Designing a minibinder against acetyltransferase YpeA

A tryptophan on one of the target's strands is the landmark of this site, with hydrophobic side chains and several acidic ones around it. The target is acetyltransferase YpeA from Hyphomicrobiales, and the binder is an 81-residue miniprotein. Every structure and binding outcome here is computed rather than measured.

Target sequence: MPVDVYQRISEENPFRAFLAALGENVLVAEIENHVVGLTAREDGDNHITDLWVDPDREGLGAGSALLHTLETRLSAKGYRIAKIDVAASNARALSLYQHRGYEIDWQERRFDPILQIELEKIGLSKTLKS

Starting binder sequence: MSVSLSLDGDELRIVITRDDGEKLNARFEFPKDASNREKAAIALFLARKLGILFFAGSFKSYEDVDDFMRDADRQINELFQ

A model of the two together, with the target as the first chain:
Amino acid sequence: MPVDVYQRISEENPFRAFLAALGENVLVAEIENHVVGLTAREDGDNHITDLWVDPDREGLGAGSALLHTLETRLSAKGYRIAKIDVAASNARALSLYQHRGYEIDWQERRFDPILQIELEKIGLSKTLKS
Amino acid sequence: MSVSLSLDGDELRIVITRDDGEKLNARFEFPKDASNREKAAIALFLARKLGILFFAGSFKSYEDVDDFMRDADRQINELFQ
């Protein structure tokens, strides 16, 4: 196929609904006017689907600020629980979530769509203040 | 693999190139009144999701994902104030 054939997206763009809800479902963190991280609720519910912080800028509170802001928005929307999944081997992310008051709900092997293999995964949740 | 982000007016262009040279070339219009912070959030999220979708099975570890994200983030910081 021609190299550019993938640029054509049908009118049923799979991100269309997400883009229409932008601003509620994705947040970035900035330090000194630089974006250093992001978090997202891709499905628009209480499951936090993405959290990334630039490894070169860890320890500056960006991950905690993103989680705090998203948790506040979830609570304002009436959710009582926030949920996150993480690979068990991702000690840095696990430490952040537990420091932020997330508790482990389950741990089991599940398919990881990012790496396309089965991994030991951990599901965590946090009860939100009302 | 590599990612290139650019702006053409209100249109974000994302080009993702695999190690074999195959490219994903995508374009997205920003919402009309999006702030630069909202545009940066859109761009970083779309780069992440397209990278994951286009490179499904090609990332060997989460360090590879972090490297991809740092490159996208650097470009986004150059594009938006």

At the start, the binder's first helix lies across target F18, V26, V28 and L38, while its second helix covers target W52 and V35. Each step edits the binder, starting from the best design so far, and is judged against that design.

Does R37→Y tend to improve or spoil predicted binding? It spoils it badly. Binder R37, in the first helix, forms a salt bridge with target E30 and a hydrogen bond to the backbone of target V28. The tyrosine variant cannot be placed reliably, so the cause is uncertain, but a bulky ring may fit poorly here.

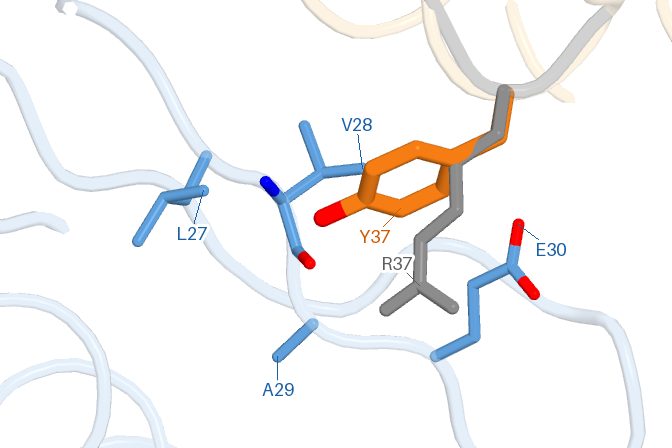
R37→Y overlaid on the earlier pose, with the old side chain gray, the new one orange, and target L27, V28, A29 and E30 blue. Only one of the repeated predictions is pictured each time, with dashes for its possible hydrogen bonds; a bond that most other predictions lack is treated as absent in the text.

True or false: E38→Q makes the design a weaker binder? False, it is predicted to be stronger, and the edit is kept. The first-helix glutamate only grazes target L22, and the glutamine has no lasting contact. Removing a charge beside a hydrophobic residue may help, as may a new hydrogen bond from binder Q81 to the backbone of target N33.

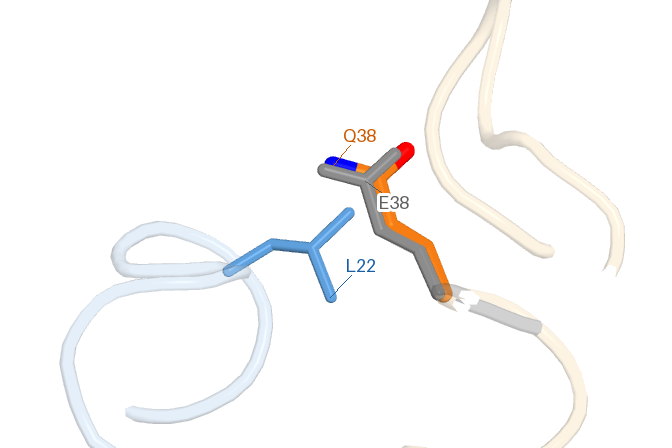
E38→Q beside target L22.

Is there any binding penalty from L44→M/I52→L/Y62→F/D66→R? Yes, a large predicted one. In the first helix, L44 rests on target L38 and I52 on target I114. In the second, Y62 hydrogen-bonds to target D112, while D66 hydrogen-bonds to target W52 and pairs with target R92. The variant has no dependable pose. Losing the hydroxyl and reversing the charge are plausible causes, but neither is isolated.

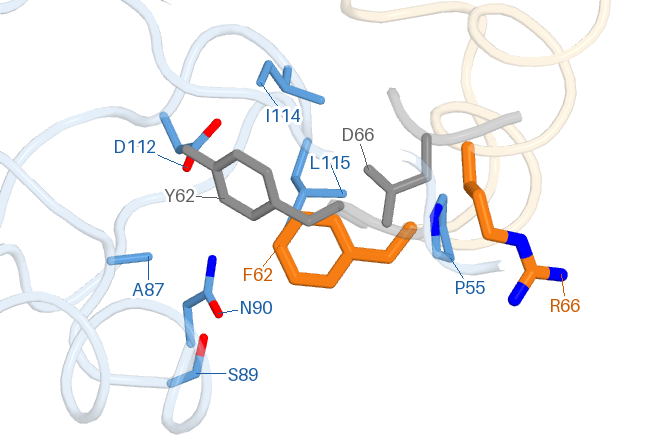
Y62→F/D66→R with target P55, D112, I114 and L115.

How should R37→H/K49→I/L50→V/G57→T rank against the best design so far? Far below it in predicted binding. Beforehand, binder R37 pairs with target E30 and binder K49 with target E42 and D50, while first-helix L50 and loop residue G57 only brush the target. No convincing complex emerges afterward, and the blame cannot be divided among the edits.

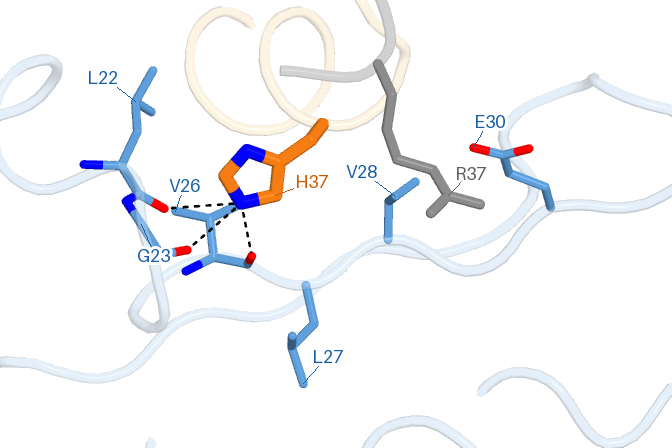
R37→H near target V26, L27, V28 and E30.

Does K49→G leave the target bound more firmly? No, less firmly, by prediction. The first-helix lysine lies against target F15 and forms salt bridges with target E42 and D50, whereas glycine keeps only a faint touch on that phenylalanine. The acidic patch probably misses its positive partner, and glycine may also loosen the helix.

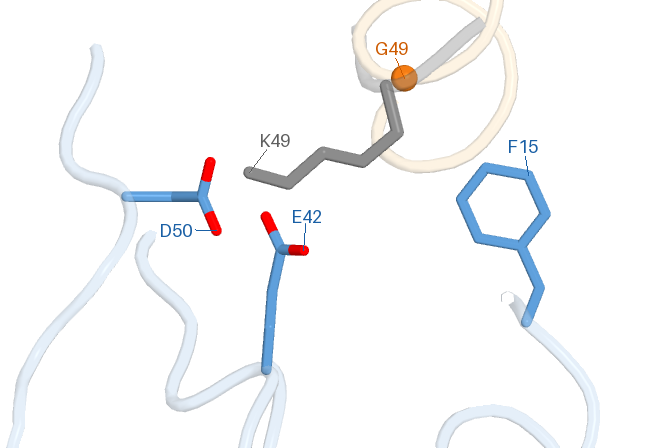
K49→G with target F15, E42 and D50.

Is D73→L expected to improve or spoil binding? It improves predicted binding and is carried forward with E38→Q. The second-helix aspartate sits on target V35 and W52, close to the like charge of target D54. Leucine packs against all of these and adds target V36. It likely relieves the repulsion while giving the tryptophan and valines a nonpolar neighbor.

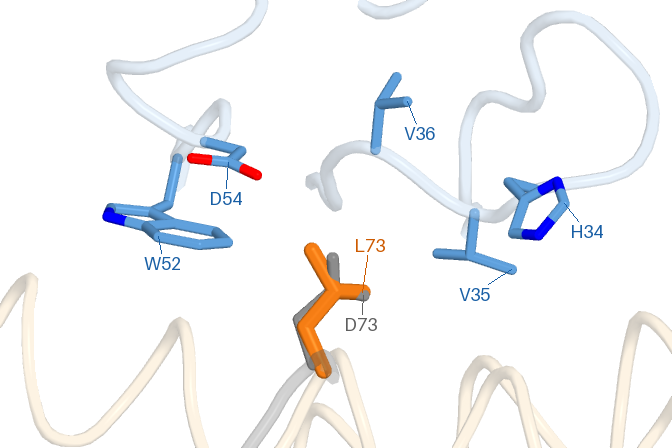
D73→L among target H34, V35, V36, W52 and D54.

True or false: F45→Y weakens binding? False; predicted binding barely shifts, and F45 stays. Either ring reaches from the first helix to target F18, V26, L38, A40 and E42. The hydroxyl adds a hydrogen bond to target E42, but binder R37 and A41 lose packing on target V28 and V26, respectively. The gains and losses may cancel.

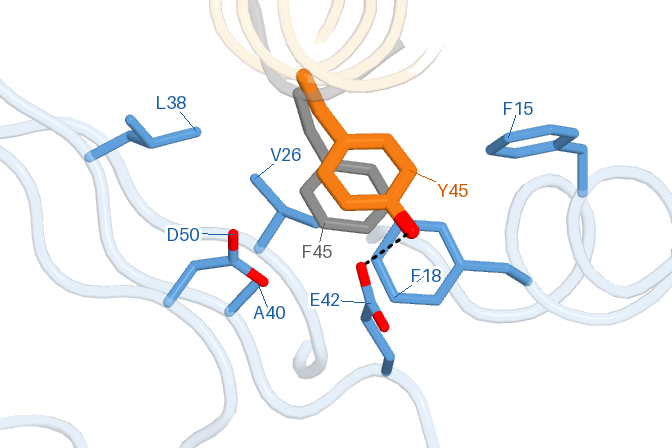
F45→Y with target F18, V26, L38, A40 and E42.

Does M69→L carry any binding penalty? Yes, the prediction shows one. Both side chains reach from the second helix to target W52, so the contacts alone do not explain it. Perhaps flexible, unbranched methionine follows the flat ring better than leucine can.

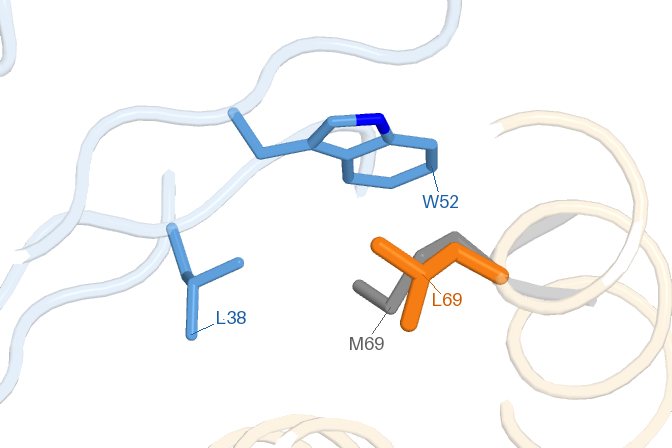
M69→L beside target L38 and W52.

Where does L53→I rank against the best design so far? Level with it in predicted binding, so L53 stays. Neither side chain at this first-helix position holds a steady contact with the target, which may be why so mild a swap passes unnoticed.

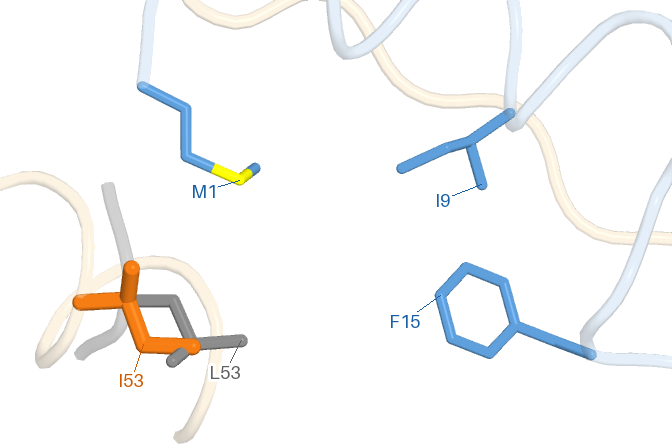
L53→I with target M1, I9 and F15.

Is the target held more firmly after K23→E/L46→A/L53→Y/R70→F? No, it is modelled as less firmly held. Binder position 23, on a strand, stays out of contact. In the first helix, alanine gives up the packing of L46 on target F15 and L19, while Y53 reaches target V5 and I9. In the second, F70 still meets target D54 but loses the arginine's packing on target W52 and P55 and its salt bridge with target D56. The losses seem to outweigh the gain, though no edit is tested alone.

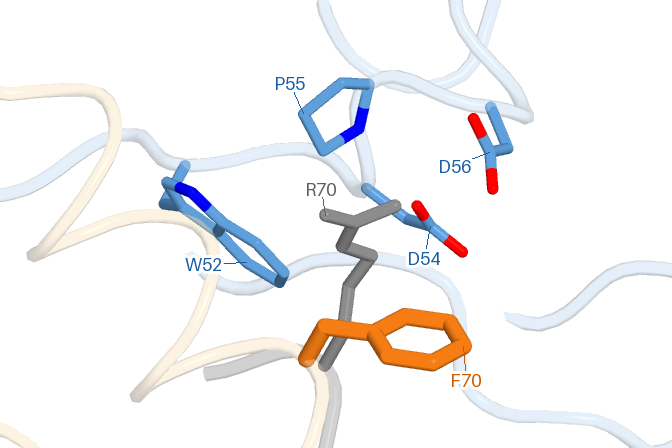
R70→F with target W52, D54, P55 and D56.

Does A40→G tend to help or harm binding? It harms predicted binding. The binder's alanine only skims target V35, and glycine loses even that. Nearby, binder R37 and A41 lose packing on target V28 and V26, suggesting that a more flexible backbone unsettles this part of the first helix.

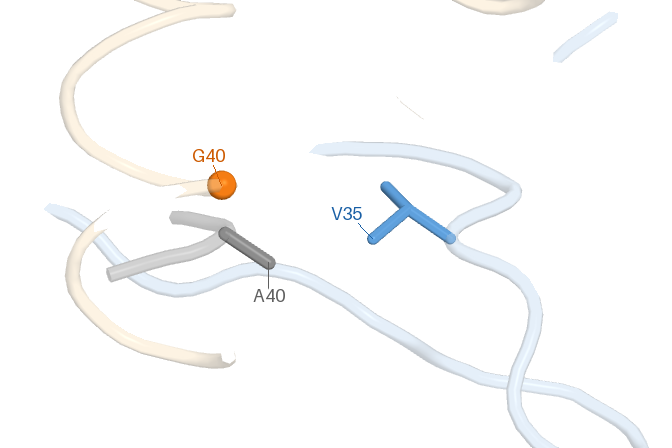
A40→G beside target V35.

True or false: R18→S/A26→E/K39→R/I42→T gives a weaker binder? False, the computed binding is stronger, and all four edits are kept. In the first helix, I42 touches target G23 beforehand, whereas the smaller T42 settles on target L19 and L22. Binder E26, on a strand, newly grazes target Y6 and I9, and binder positions 18 and 39 have no steady contact before or after. A better fit against the target's helix is plausible, but the credit belongs to the group.

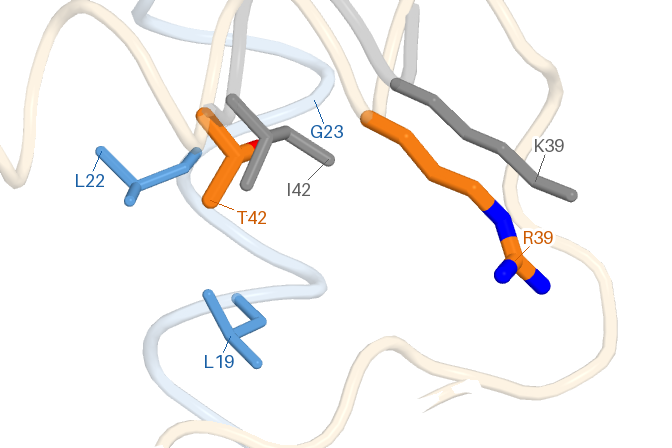
I42→T/K39→R with target L19, L22 and G23.

Any binding penalty from L50→P? Yes, a heavy one is predicted. The leucine has no stable target contact, and proline actually gains one with target F15. The likely trouble lies within the binder: proline lacks a backbone hydrogen-bond donor and may distort the first helix just beside R48 and K49.

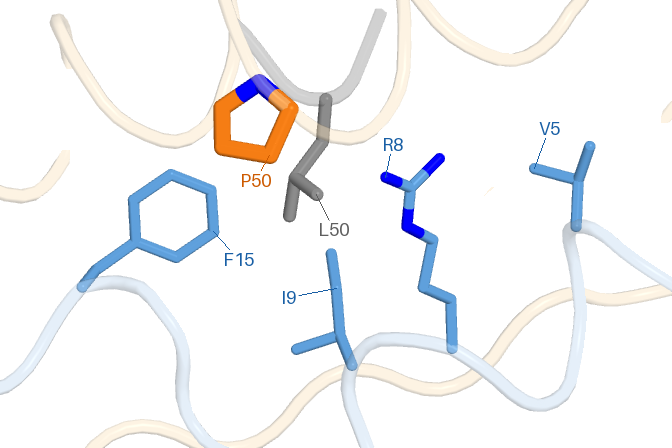
L50→P with target V5, R8, I9 and F15.

How does A41→V/I52→V/L53→R/K60→R rank against the best design so far? Far below it in modelled binding. In the first helix, V41 keeps target V28 and adds target V26, V52 still meets target I114, and R53 loses a slight touch on target M1 and V5. Loop position 60 still skims target L115. Elsewhere, binder L24 and R37 lose packing on target Y6 and V28. Crowding at position 41 could shift the binder, but these edits are not separated.

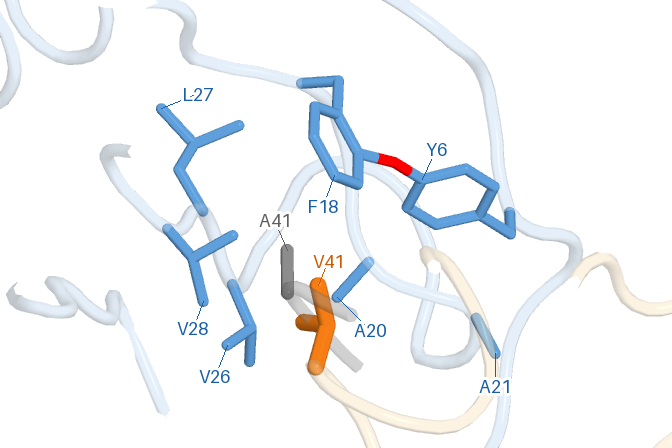
A41→V with target Y6, F18, V26 and V28.

Does R37→E leave the target more firmly bound? No, about as firmly in the prediction, so R37 stays. Glutamate gives up the arginine's packing on target V28 and its salt bridge with target E30, and it sets like charges side by side. That bridge therefore seems dispensable, and the earlier tyrosine result may reflect shape more than lost charge.

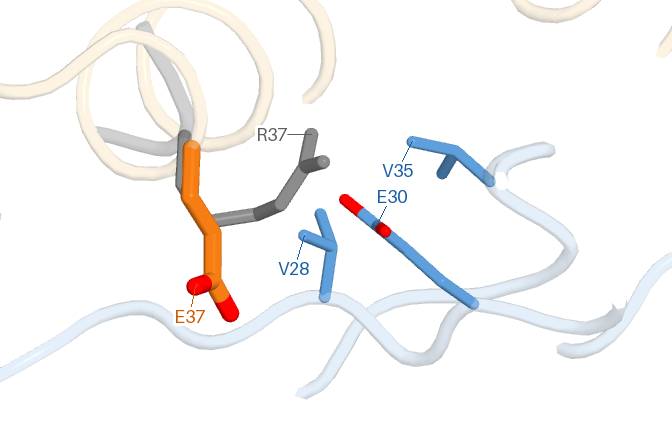
R37→E near target V28, E30 and V35.

Would R48→I improve or spoil binding? It is predicted to spoil it severely. Both side chains reach from the first helix to target L38, but only arginine forms a salt bridge with target D50. Hydrophobic contact apparently cannot replace this charge pair.

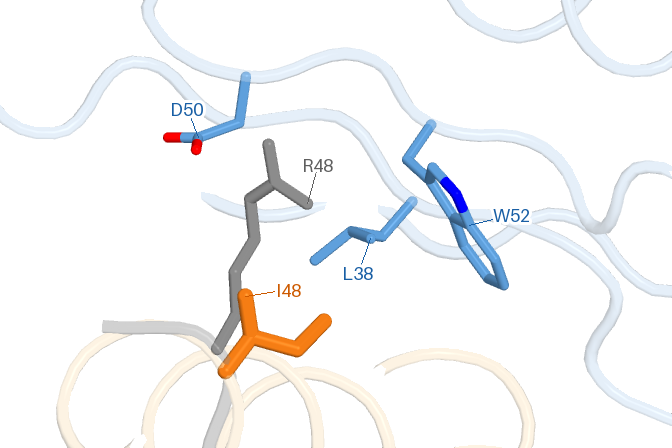
R48→I with target L38, D50 and W52.

True or false: F30→L/F55→W/G57→R/F59→M weakens binding? True, predicted binding is much weaker. Binder position 30 stays out of contact, and positions 55 and 59 lose glancing contacts around target I114. The backbone hydrogen bond from binder loop residue G57 to target I114 disappears. Binder I52 and A56 also lose their packing, and binder Y62 its hydrogen bond to target D112. Glycine may permit a turn that arginine resists, though the phenylalanine replacements could also disturb the fold.

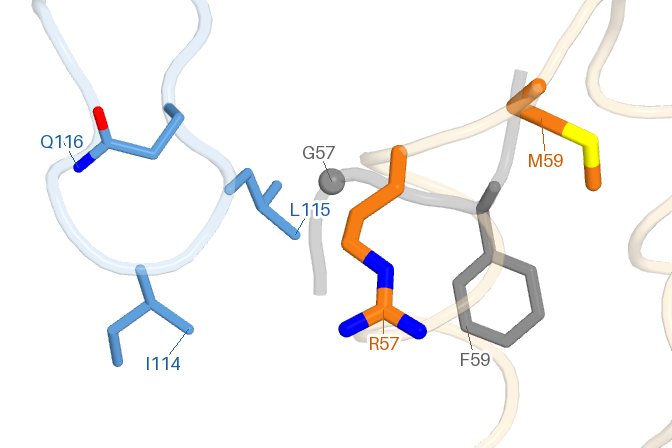
G57→R/F59→M beside target I114, L115 and Q116.

Does E29→R bring any binding penalty? None is predicted, and no bonus either, so E29 stays. This strand glutamate scarcely reaches target L19, and arginine makes no steady contact. The position is probably too peripheral for its charge to matter.

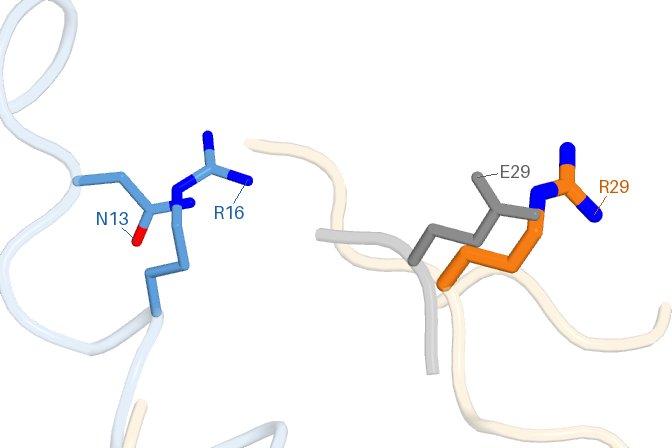
E29→R with target N13 and R16.

The best design overall carries R18→S/A26→E/E38→Q/K39→R/I42→T/D73→L, and its predicted binding is far better than that of the start, with a confidently modelled interface.

Final binder sequence: MSVSLSLDGDELRIVITSDDGEKLNERFEFPKDASNRQRAATALFLARKLGILFFAGSFKSYEDVDDFMRDALRQINELFQ

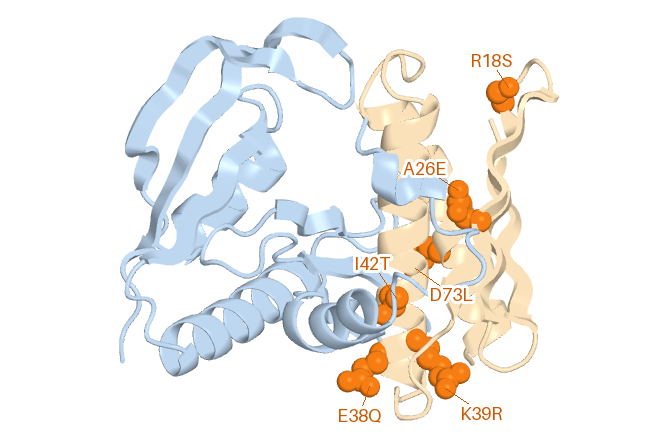
The final complex, with the target pale blue, the binder pale orange, and side chains that differ from the start as orange spheres.

What, then, does this target want from a binder? In the first helix, the predictions favor long, positive side chains at positions 48 and 49, facing target D50 and E42. Charge matters much less at binder position 37, which accepts arginine or glutamate but fares poorly with tyrosine. Phenylalanine or tyrosine at 45 covers the hydrophobic patch around target F18, V26 and L38. Neutral glutamine is favored over glutamate at 38, while threonine at 42 has support only as part of a group.

Around target W52, the predictions favor methionine over leucine at binder position 69 and leucine over aspartate at 73. Binder D66 and R70 supply polar contacts there, and binder I52, G57 and Y62 hold the target's stretch from D112 to L115. These look worth keeping, although they are only ever edited in groups.

The predictions argue against proline at binder position 50, glycine at 40 or 49, and removing the positive charges that face target E42 and D50. An extra contact does not by itself improve modelled binding, least of all when it may cost the first helix its shape.